# Designing a minibinder for the mitochondrial 10 kDa heat shock protein

The target is the mitochondrial 10 kDa heat shock protein.

Target sequence: MAAVKRFRPLLDRVLVQRLSPETKTKSGLVIPEKAQEKVNEAKVVAVGAGGRNKGGEVVPVSVTIGDTVLVPEYGGTKLKFDDEDYVLLRDGDILGTFNS

Starting binder sequence: SGPGPDDISMEYIEAFFALLDRVIREGELRAREDTRDALARLSNYEKDVLKAARSEAERRRALRRVRYLRRRLRRLLQ

Here is the predicted structure of the unmutated complex.
């Protein structure tokens, strides 16, 4: 049933899903609105093989499936799968990762 | 890892079409190998459309988009 992770982006594209502010507290405690400010954290769901450099070599994307990443507040292509929202971004648009 | 692409829905197929269209428009298929890979993927998704479409209208729209994208890709290989 987990069909969305079978989506394979072309080139340097990365499919992410923004995290919900309400899910940041595992004990069920809702974080106040001010602490939930506009930091856009997202989970990487699918990655492309990478883009090509000037020498024609494939440069792999900088993230892997399962990574938590910081993404721009706006931009990317919005996609909807099974009533859930995803964003398709270029690898170069990702602001940072929390895994390295 | 699991069974074949029985889980591929029309939403996923259409997302691929939108991505491919953007990649073509932005000139990102610079190597012929990438264009050939895109053609192969498009052909596989075409087969999935025939199985996944839930209505005749949805199938016709999707197949028309496949024909458009295939034409664009073939032009890049010429």
């Amino acid at each position: 049933m987990a069909a969305v992770k079978r989506f394979r982006p072309l080139l340097d594209r990365v499919l992410v899903q923004r995290l919900s502010p309400e899910t940041k507290t595992k004990s069920g405690l809702v974080i106040p609105e001010k602490a939930q400010e506009k930091v856009n954290e997202a989970k990487v769901v699918a990655v492309g093989a990478g883009g090509r450099n000037k020498g024609g070599e494939v440069v792999p994307v900088s993230v892997t499936i399962g990574d938590t990443v910081l993404v721009p507040e706006y931009g990317g292509t919005k996609l909807k799968f099974d009533d859930e929202d995803y964003v398709l971004l270029r690898d170069g648009d990702i602001l940072g990762t929390f895994n390295s | 890892s699991g069974p074949g692409p029985d889980d591929i829905s029309m939403e996923y197929i259409e997302a691929f079409f939108a991505l491919l269209d953007r990649v073509i428009r932005e000139g990102e298929l610079r190597a012929r190998e990438d264009t050939r890979d895109a053609l192969a993927r498009l052909s596989n998704y075409e087969k999935d459309v025939l199985k996944a479409a839930r209505s005749e209208a949805e199938r016709r729209r999707a197949l028309r988009r496949v024909r458009y994208l295939r034409r664009r890709l073939r032009r890049l290989l010429q």

All structures and binding effects here are computed rather than measured, and may be mistaken.

1. F16Y, L19D and D34N together are predicted to bind far worse than the start. In the starting binder's first helix, Phe16 rests on target Leu10, and Leu19 lies against target Pro9, Leu10, Arg13 and Leu88. In its second helix, Asp34 forms a salt bridge with target Arg52. The variant has no reliable placement. A short aspartate may not reach across that patch, and asparagine lacks the charge for a salt bridge, but the effects cannot be separated.

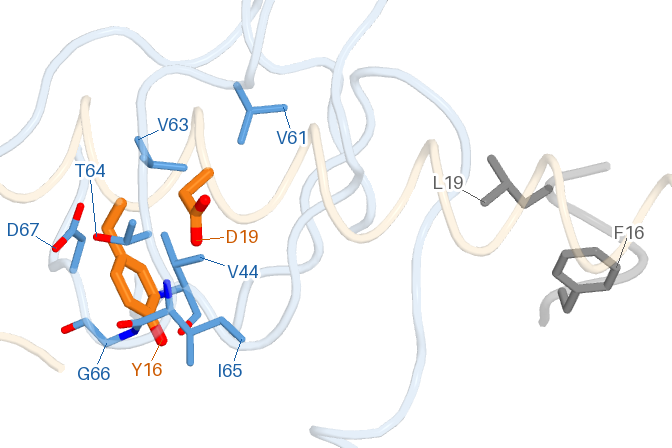
L19D and F16Y overlaid on the starting pose, with old side chains gray, new ones orange, and target residues including Val44, Val61 and Ile65 blue. Throughout, dashed lines are the polar contacts of just the one model drawn; a bond that most other predictions lack is treated as absent in the text.

2. F16I leaves predicted affinity about the same and is not kept. The side chain trades target Leu10 for Phe7, while binder Arg30 gains a hydrogen bond to the backbone of target Arg52 and binder Asp48 pairs with target Arg6. Gains and losses may roughly cancel.

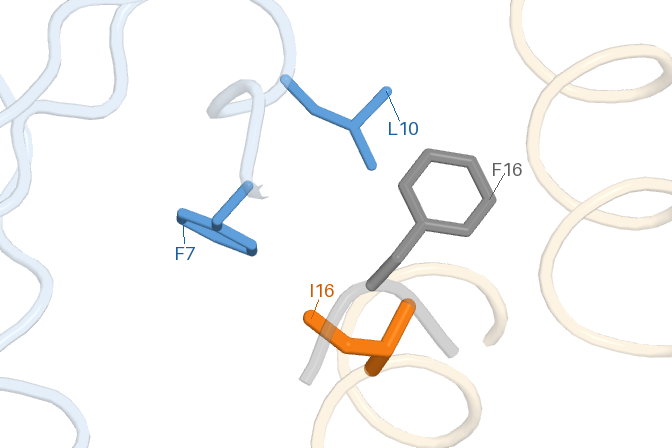
F16I with target Phe7 and Leu10.

3. The calculation disfavors A31T. Ala31, in the loop after the binder's first helix, sits against target Arg52. Threonine's branched side chain may need more room than is available, although the variant's position is too uncertain to confirm this.

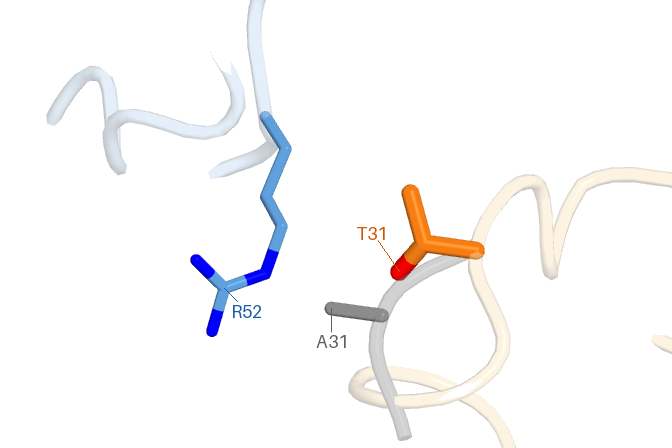
A31T with target Arg52.

4. E11D, L19A and L29A are computed to be strongly unfavorable. Binder Glu11 only grazes target Lys80 and Phe81, as binder Leu29 does target Leu11. Trimming the well-packed Leu19 to a methyl group is therefore the likeliest cause, but no dependable complex emerges to show it.

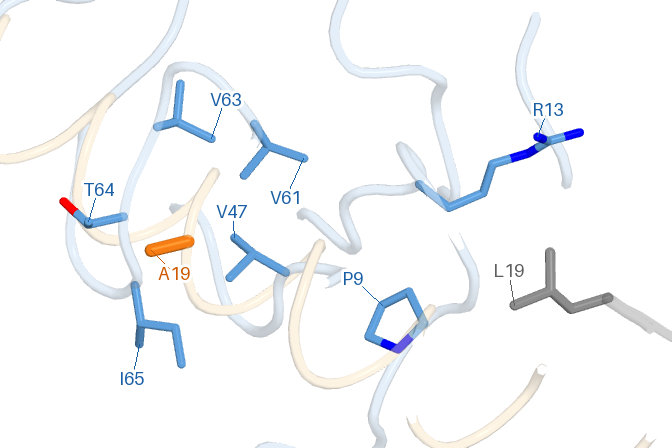
L19A overlaid on the starting pose, with target residues including Pro9, Arg13 and Val47.

5. With E33Y, predicted affinity is much lower. Glu33, in the binder's second helix, only brushes target Arg52, and the variant cannot be placed reliably. So light a contact does not explain the loss, though attraction between the opposite charges may matter.

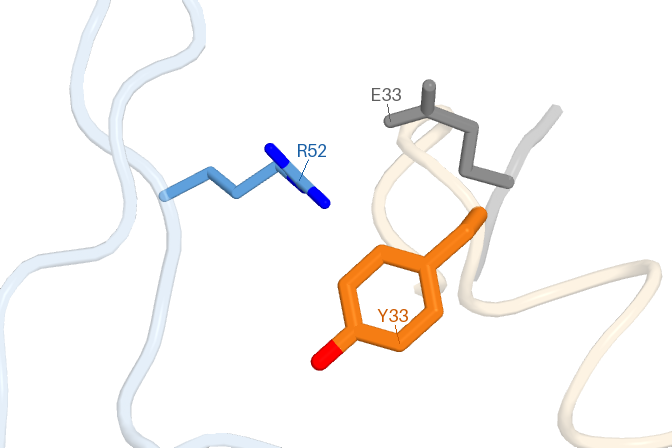
E33Y overlaid on the starting pose, with target Arg52.

6. E28D, A31W and E33D are predicted to bind worse, leaving the start as the best design so far. The binder's loop residue Glu28 touches target Leu11 and forms salt bridges with Arg13 and Arg90. Both aspartates keep their charge but lose reach, while tryptophan adds bulk where alanine meets target Arg52. Any of these could contribute, as the new arrangement is uncertain.

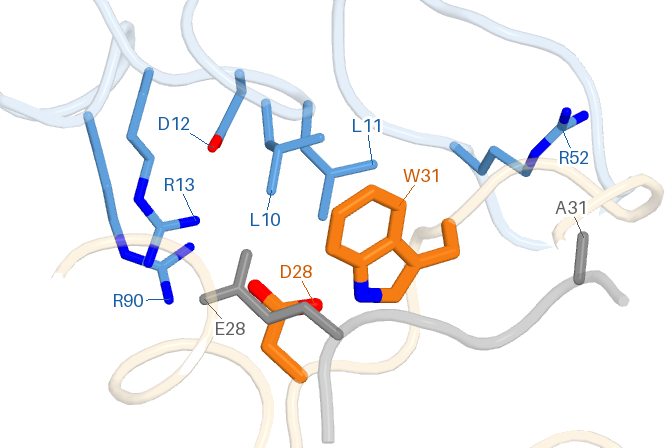
E28D and A31W overlaid on the starting pose, with target residues including Arg13, Arg52 and Arg90.

7. Y12T is predicted to bind better and becomes the best design so far. Tyr12, in the binder's first helix, contacts target Ala3, Val4 and Phe81 and hydrogen-bonds to the Val4 backbone. Threonine keeps only Phe81. Lost contacts do not explain a gain, but a smaller side chain may let the helix settle more comfortably.

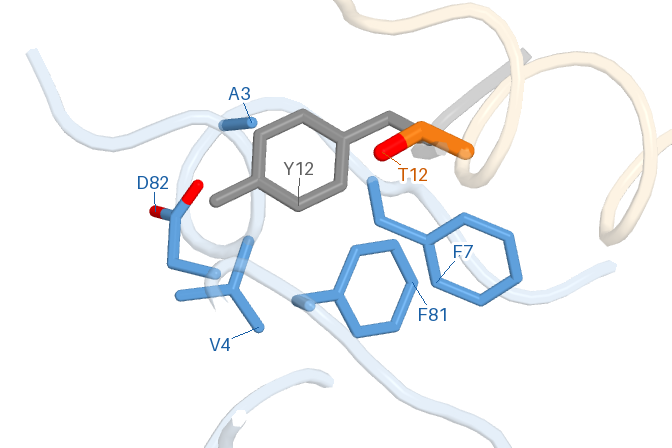
Y12T with target residues including Ala3, Val4 and Phe81.

8. E28R and R41V are strongly disfavored by the calculation and are dropped. The first substitution puts a positive charge where binder Glu28 pairs with target Arg13 and Arg90. The second removes Arg41, which reaches from the binder's second helix to target Arg8 and Leu10 and hydrogen-bonds to the Arg8 backbone. Repulsion and lost reach are both plausible, with no trustworthy model to distinguish them.

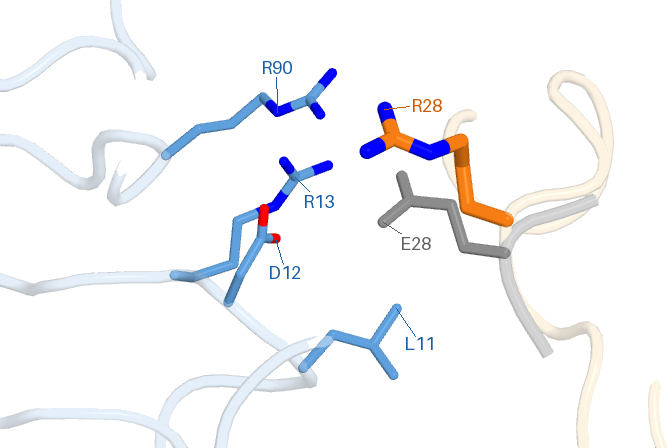
E28R with target Leu11, Asp12, Arg13 and Arg90.

9. L19M with R74E is computed to be favorable, and both are carried forward. In the best design so far, binder Leu19 touches only target Leu10 and Leu88. The longer, flexible methionine adds Phe7, Pro9 and Arg13. Binder Thr12 moves from target Phe81 to Phe7 and the Ala3 backbone, while binder Glu11 takes up Phe81. Position 74, in the third helix, makes no lasting target contact with either side chain, so methionine is the likelier contributor, though it is not tested alone.

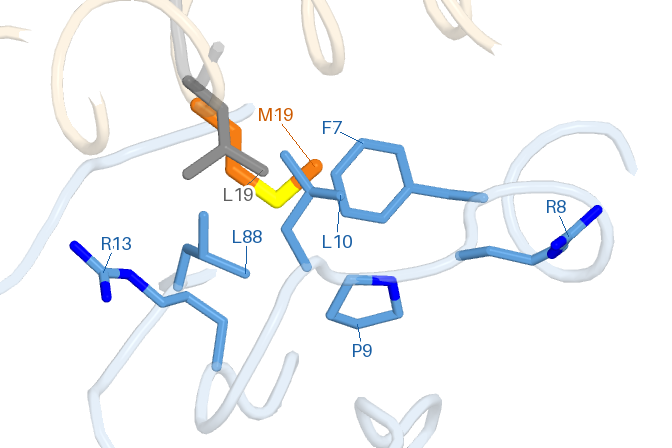
L19M with target residues including Phe7, Pro9, Leu10 and Leu88.

10. A15S, E28D and D34N give much lower predicted affinity and are discarded. The binder shifts, and its position 15 loses target Phe7 but gains a hydrogen bond to the Lys80 backbone. Binder Asp28 retains the salt bridges to target Arg13 and Arg90. Binder Asn34, however, touches target Leu11 instead of pairing with Arg52, and binder Ala31 loses Arg52 too. Releasing that arginine may account for part of the cost.

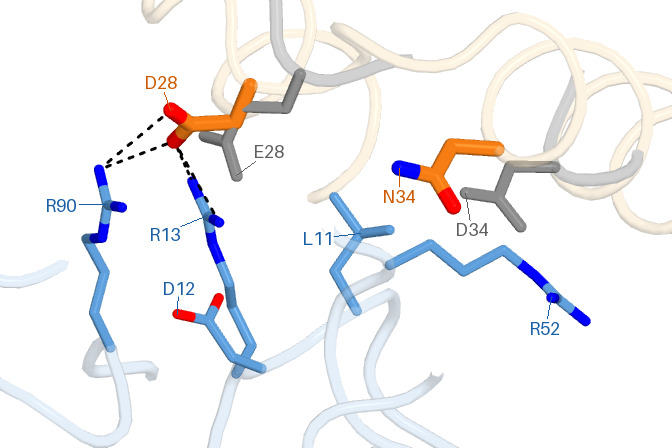
E28D and D34N with target residues including Arg13, Arg52 and Arg90.

11. P5A and R30M are computed to be unfavorable, and neither is kept. Both lie in binder loops. Position 5 only skims the target's N-terminal region before and after. Arg30 hydrogen-bonds to the backbone of target Arg52, whereas methionine finds no stable partner, suggesting that this polar link is useful.

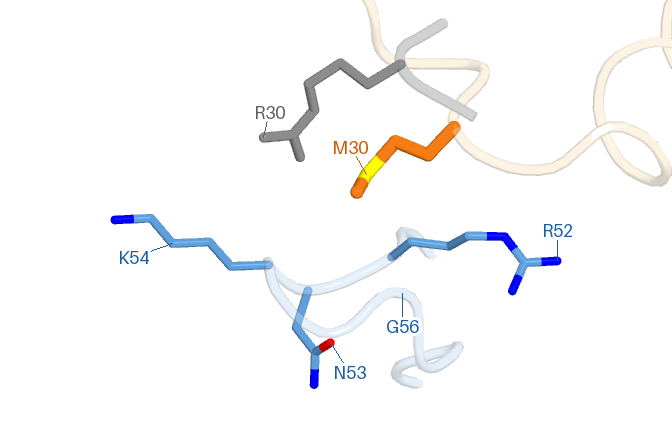
R30M with target Arg52, Asn53, Lys54 and Gly56.

12. D34W is predicted to bind far worse and is rejected. Binder Asp34 both lies against target Arg52 and pairs with its charge. With bulky, neutral tryptophan, no convincing complex is found. This single substitution supports what the asparagine variants suggest: the site seems to prefer a small acid.

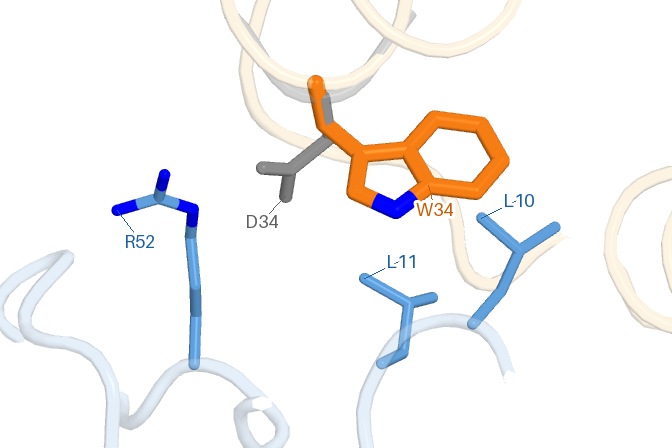
D34W overlaid on the earlier pose, with target Leu10, Leu11 and Arg52.

13. M19E is favored by the calculation and joins the best design so far. Glutamate gives up methionine's contacts with target Phe7, Pro9 and Leu10, keeps Leu88 and forms a salt bridge with Arg13. The binder shifts: its Pro5 makes a backbone hydrogen bond with target Ala3, its Ile8 moves from target Arg6 to Ala3 and Phe81, and its Glu11 releases target Phe81 and Asp82. Position 19 apparently accepts charge if the side chain is long enough to reach its partner.

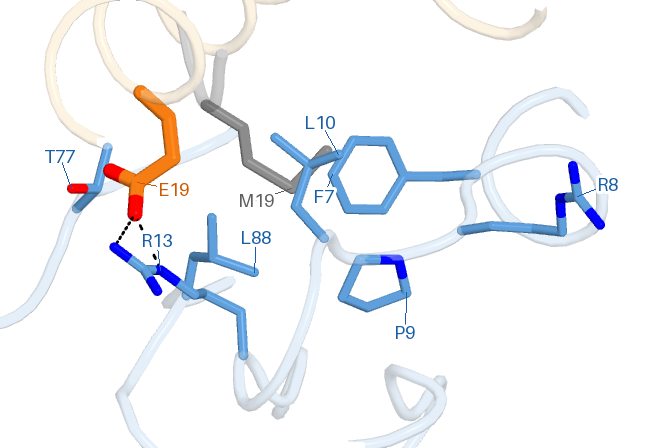
M19E with target residues including Leu10, Arg13 and Leu88.

14. Predicted affinity is lower with L63E, which is set aside. Neither side chain at this site in the binder's third helix holds a target contact, so the interface offers no explanation. The added charge might disturb the binder's own fold.

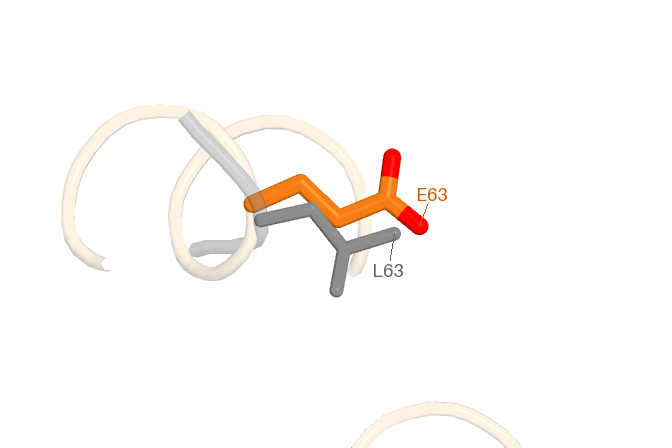
L63E, with no target residue close enough to be drawn.

15. L29I, R30E and Y45A are disfavored by the calculation and are not retained. Binder Arg30 hydrogen-bonds to the backbones of target Arg52 and Asn53, whereas glutamate hardly reaches Arg52. Binder positions 28 and 29 lose touch with target Leu11, and shortening Tyr45 in the second helix removes its contact with target Phe7. Several small losses may add up.

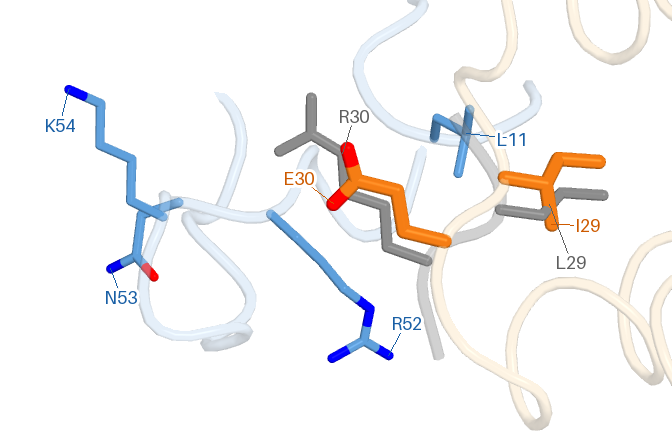
R30E and L29I with target Leu11, Arg52, Asn53 and Lys54.

16. T12S, E28P and R41Y are predicted to bind far worse and are dropped. Binder Ser12 keeps a hydrogen bond to the target's Lys80 backbone but loses Leu79 and Phe81. Binder Pro28 still touches target Leu11 but cannot pair with Arg13 and Arg90. Binder Tyr41 preserves most of arginine's contacts, apart from the bond to the target's Pro9 backbone. The missing salt bridges are a likely cause, though not an isolated one.

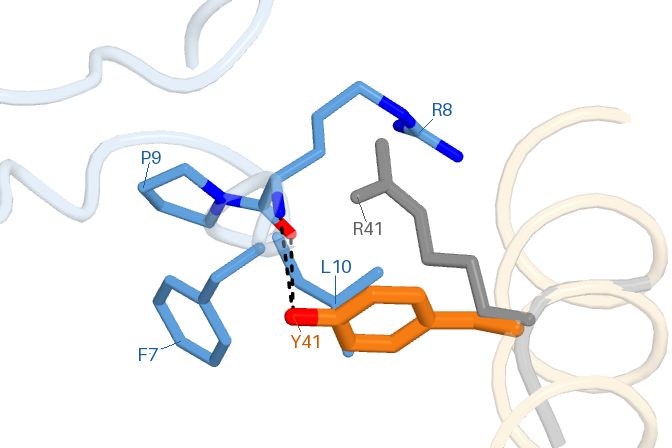
R41Y with target Phe7, Arg8, Pro9 and Leu10.

17. E19W and V23A are computed to be strongly unfavorable, so the best design so far stands. Tryptophan cannot replace glutamate's salt bridge to target Arg13 and may be too bulky, while alanine shortens a first-helix side chain that rests on target Leu11. The variant's placement is too doubtful to say which matters more.

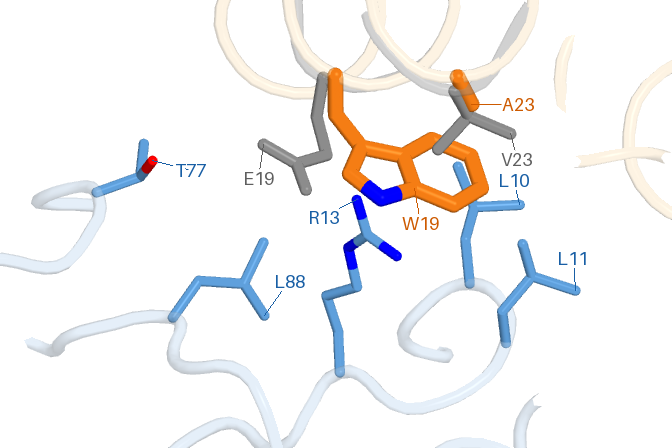
E19W and V23A overlaid on the earlier pose, with target residues including Leu11, Arg13 and Leu88.

18. D6G is computed to be roughly neutral and is not adopted. In the binder's N-terminal loop, glycine keeps a backbone hydrogen bond to target Arg6 but loses aspartate's bond to the Met1 backbone. Binder Pro5 and Ile8 also release target Ala3, suggesting that these terminal contacts contribute little.

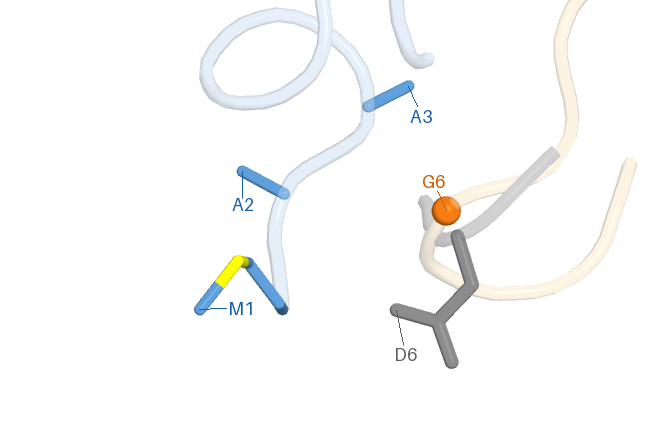
D6G with target Met1, Ala2 and Ala3.

19. With D6G, A18I and E19M, predicted affinity is higher, and all three are kept. Binder Ile18 reaches from the first helix to target Leu79, where alanine makes no lasting contact. Met19 trades the salt bridge for packing against target Phe7, Pro9, Leu10, Arg13 and Leu88, while Gly6 only grazes target Arg6. The binder shifts, returning its Ile8 to target Arg6 and its Glu11 to target Phe81 and Asp82. Since D6G alone is neutral and step 13 favors glutamate over methionine, Ile18 may tip the balance, but only the combination is tested.

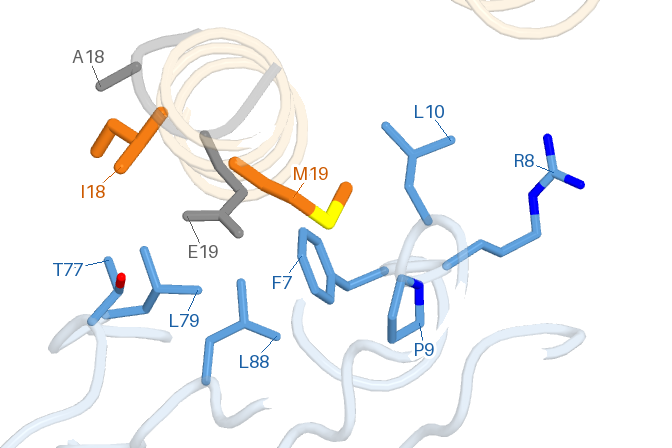
E19M and A18I with target residues including Phe7, Leu10, Leu79 and Leu88.

The design from step 19 is the best overall. It carries D6G, Y12T, A18I, L19M and R74E, and is predicted to bind far better than the start, with a confidently modelled interface.

Final binder sequence: SGPGPGDISMETIEAFFIMLDRVIREGELRAREDTRDALARLSNYEKDVLKAARSEAERRRALRRVRYLRRRLERLLQ

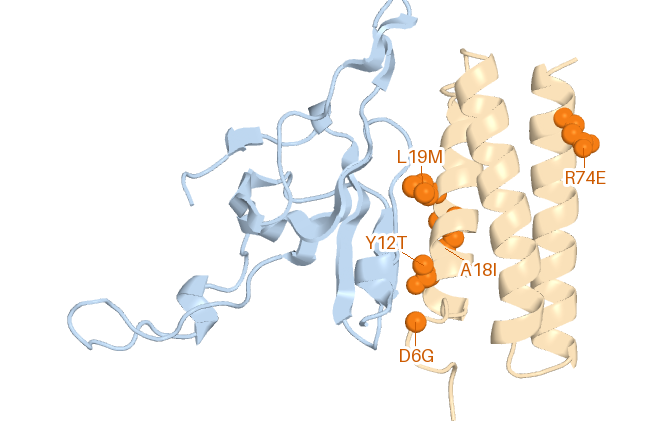
The final complex, with the target pale blue, the binder pale orange and side chains that differ from the start as orange spheres.

The predictions favor a first helix that covers the target's nonpolar Phe7, Pro9, Leu10, Leu79, Phe81 and Leu88. On the binder, this means threonine rather than tyrosine at 12, alanine at 15, phenylalanine or isoleucine at 16, and isoleucine at 18 alongside methionine at 19. Glutamate at 19 offers an alternative by pairing with target Arg13, whereas very short or very bulky residues there appear only in disfavored combinations.

They also favor acids facing the target's arginines: binder Glu26 at Arg13, Glu28 at Arg13 and Arg90, and Glu33 and Asp34 at Arg52. The binder's small Ala31 appears worth keeping, as do its Arg30 and Arg41, which can hydrogen-bond to the target backbone. The calculations argue against removing or reversing the acidic charges, adding bulk near target Arg52, and putting an acid in place of binder Leu63, even though it lies away from the interface.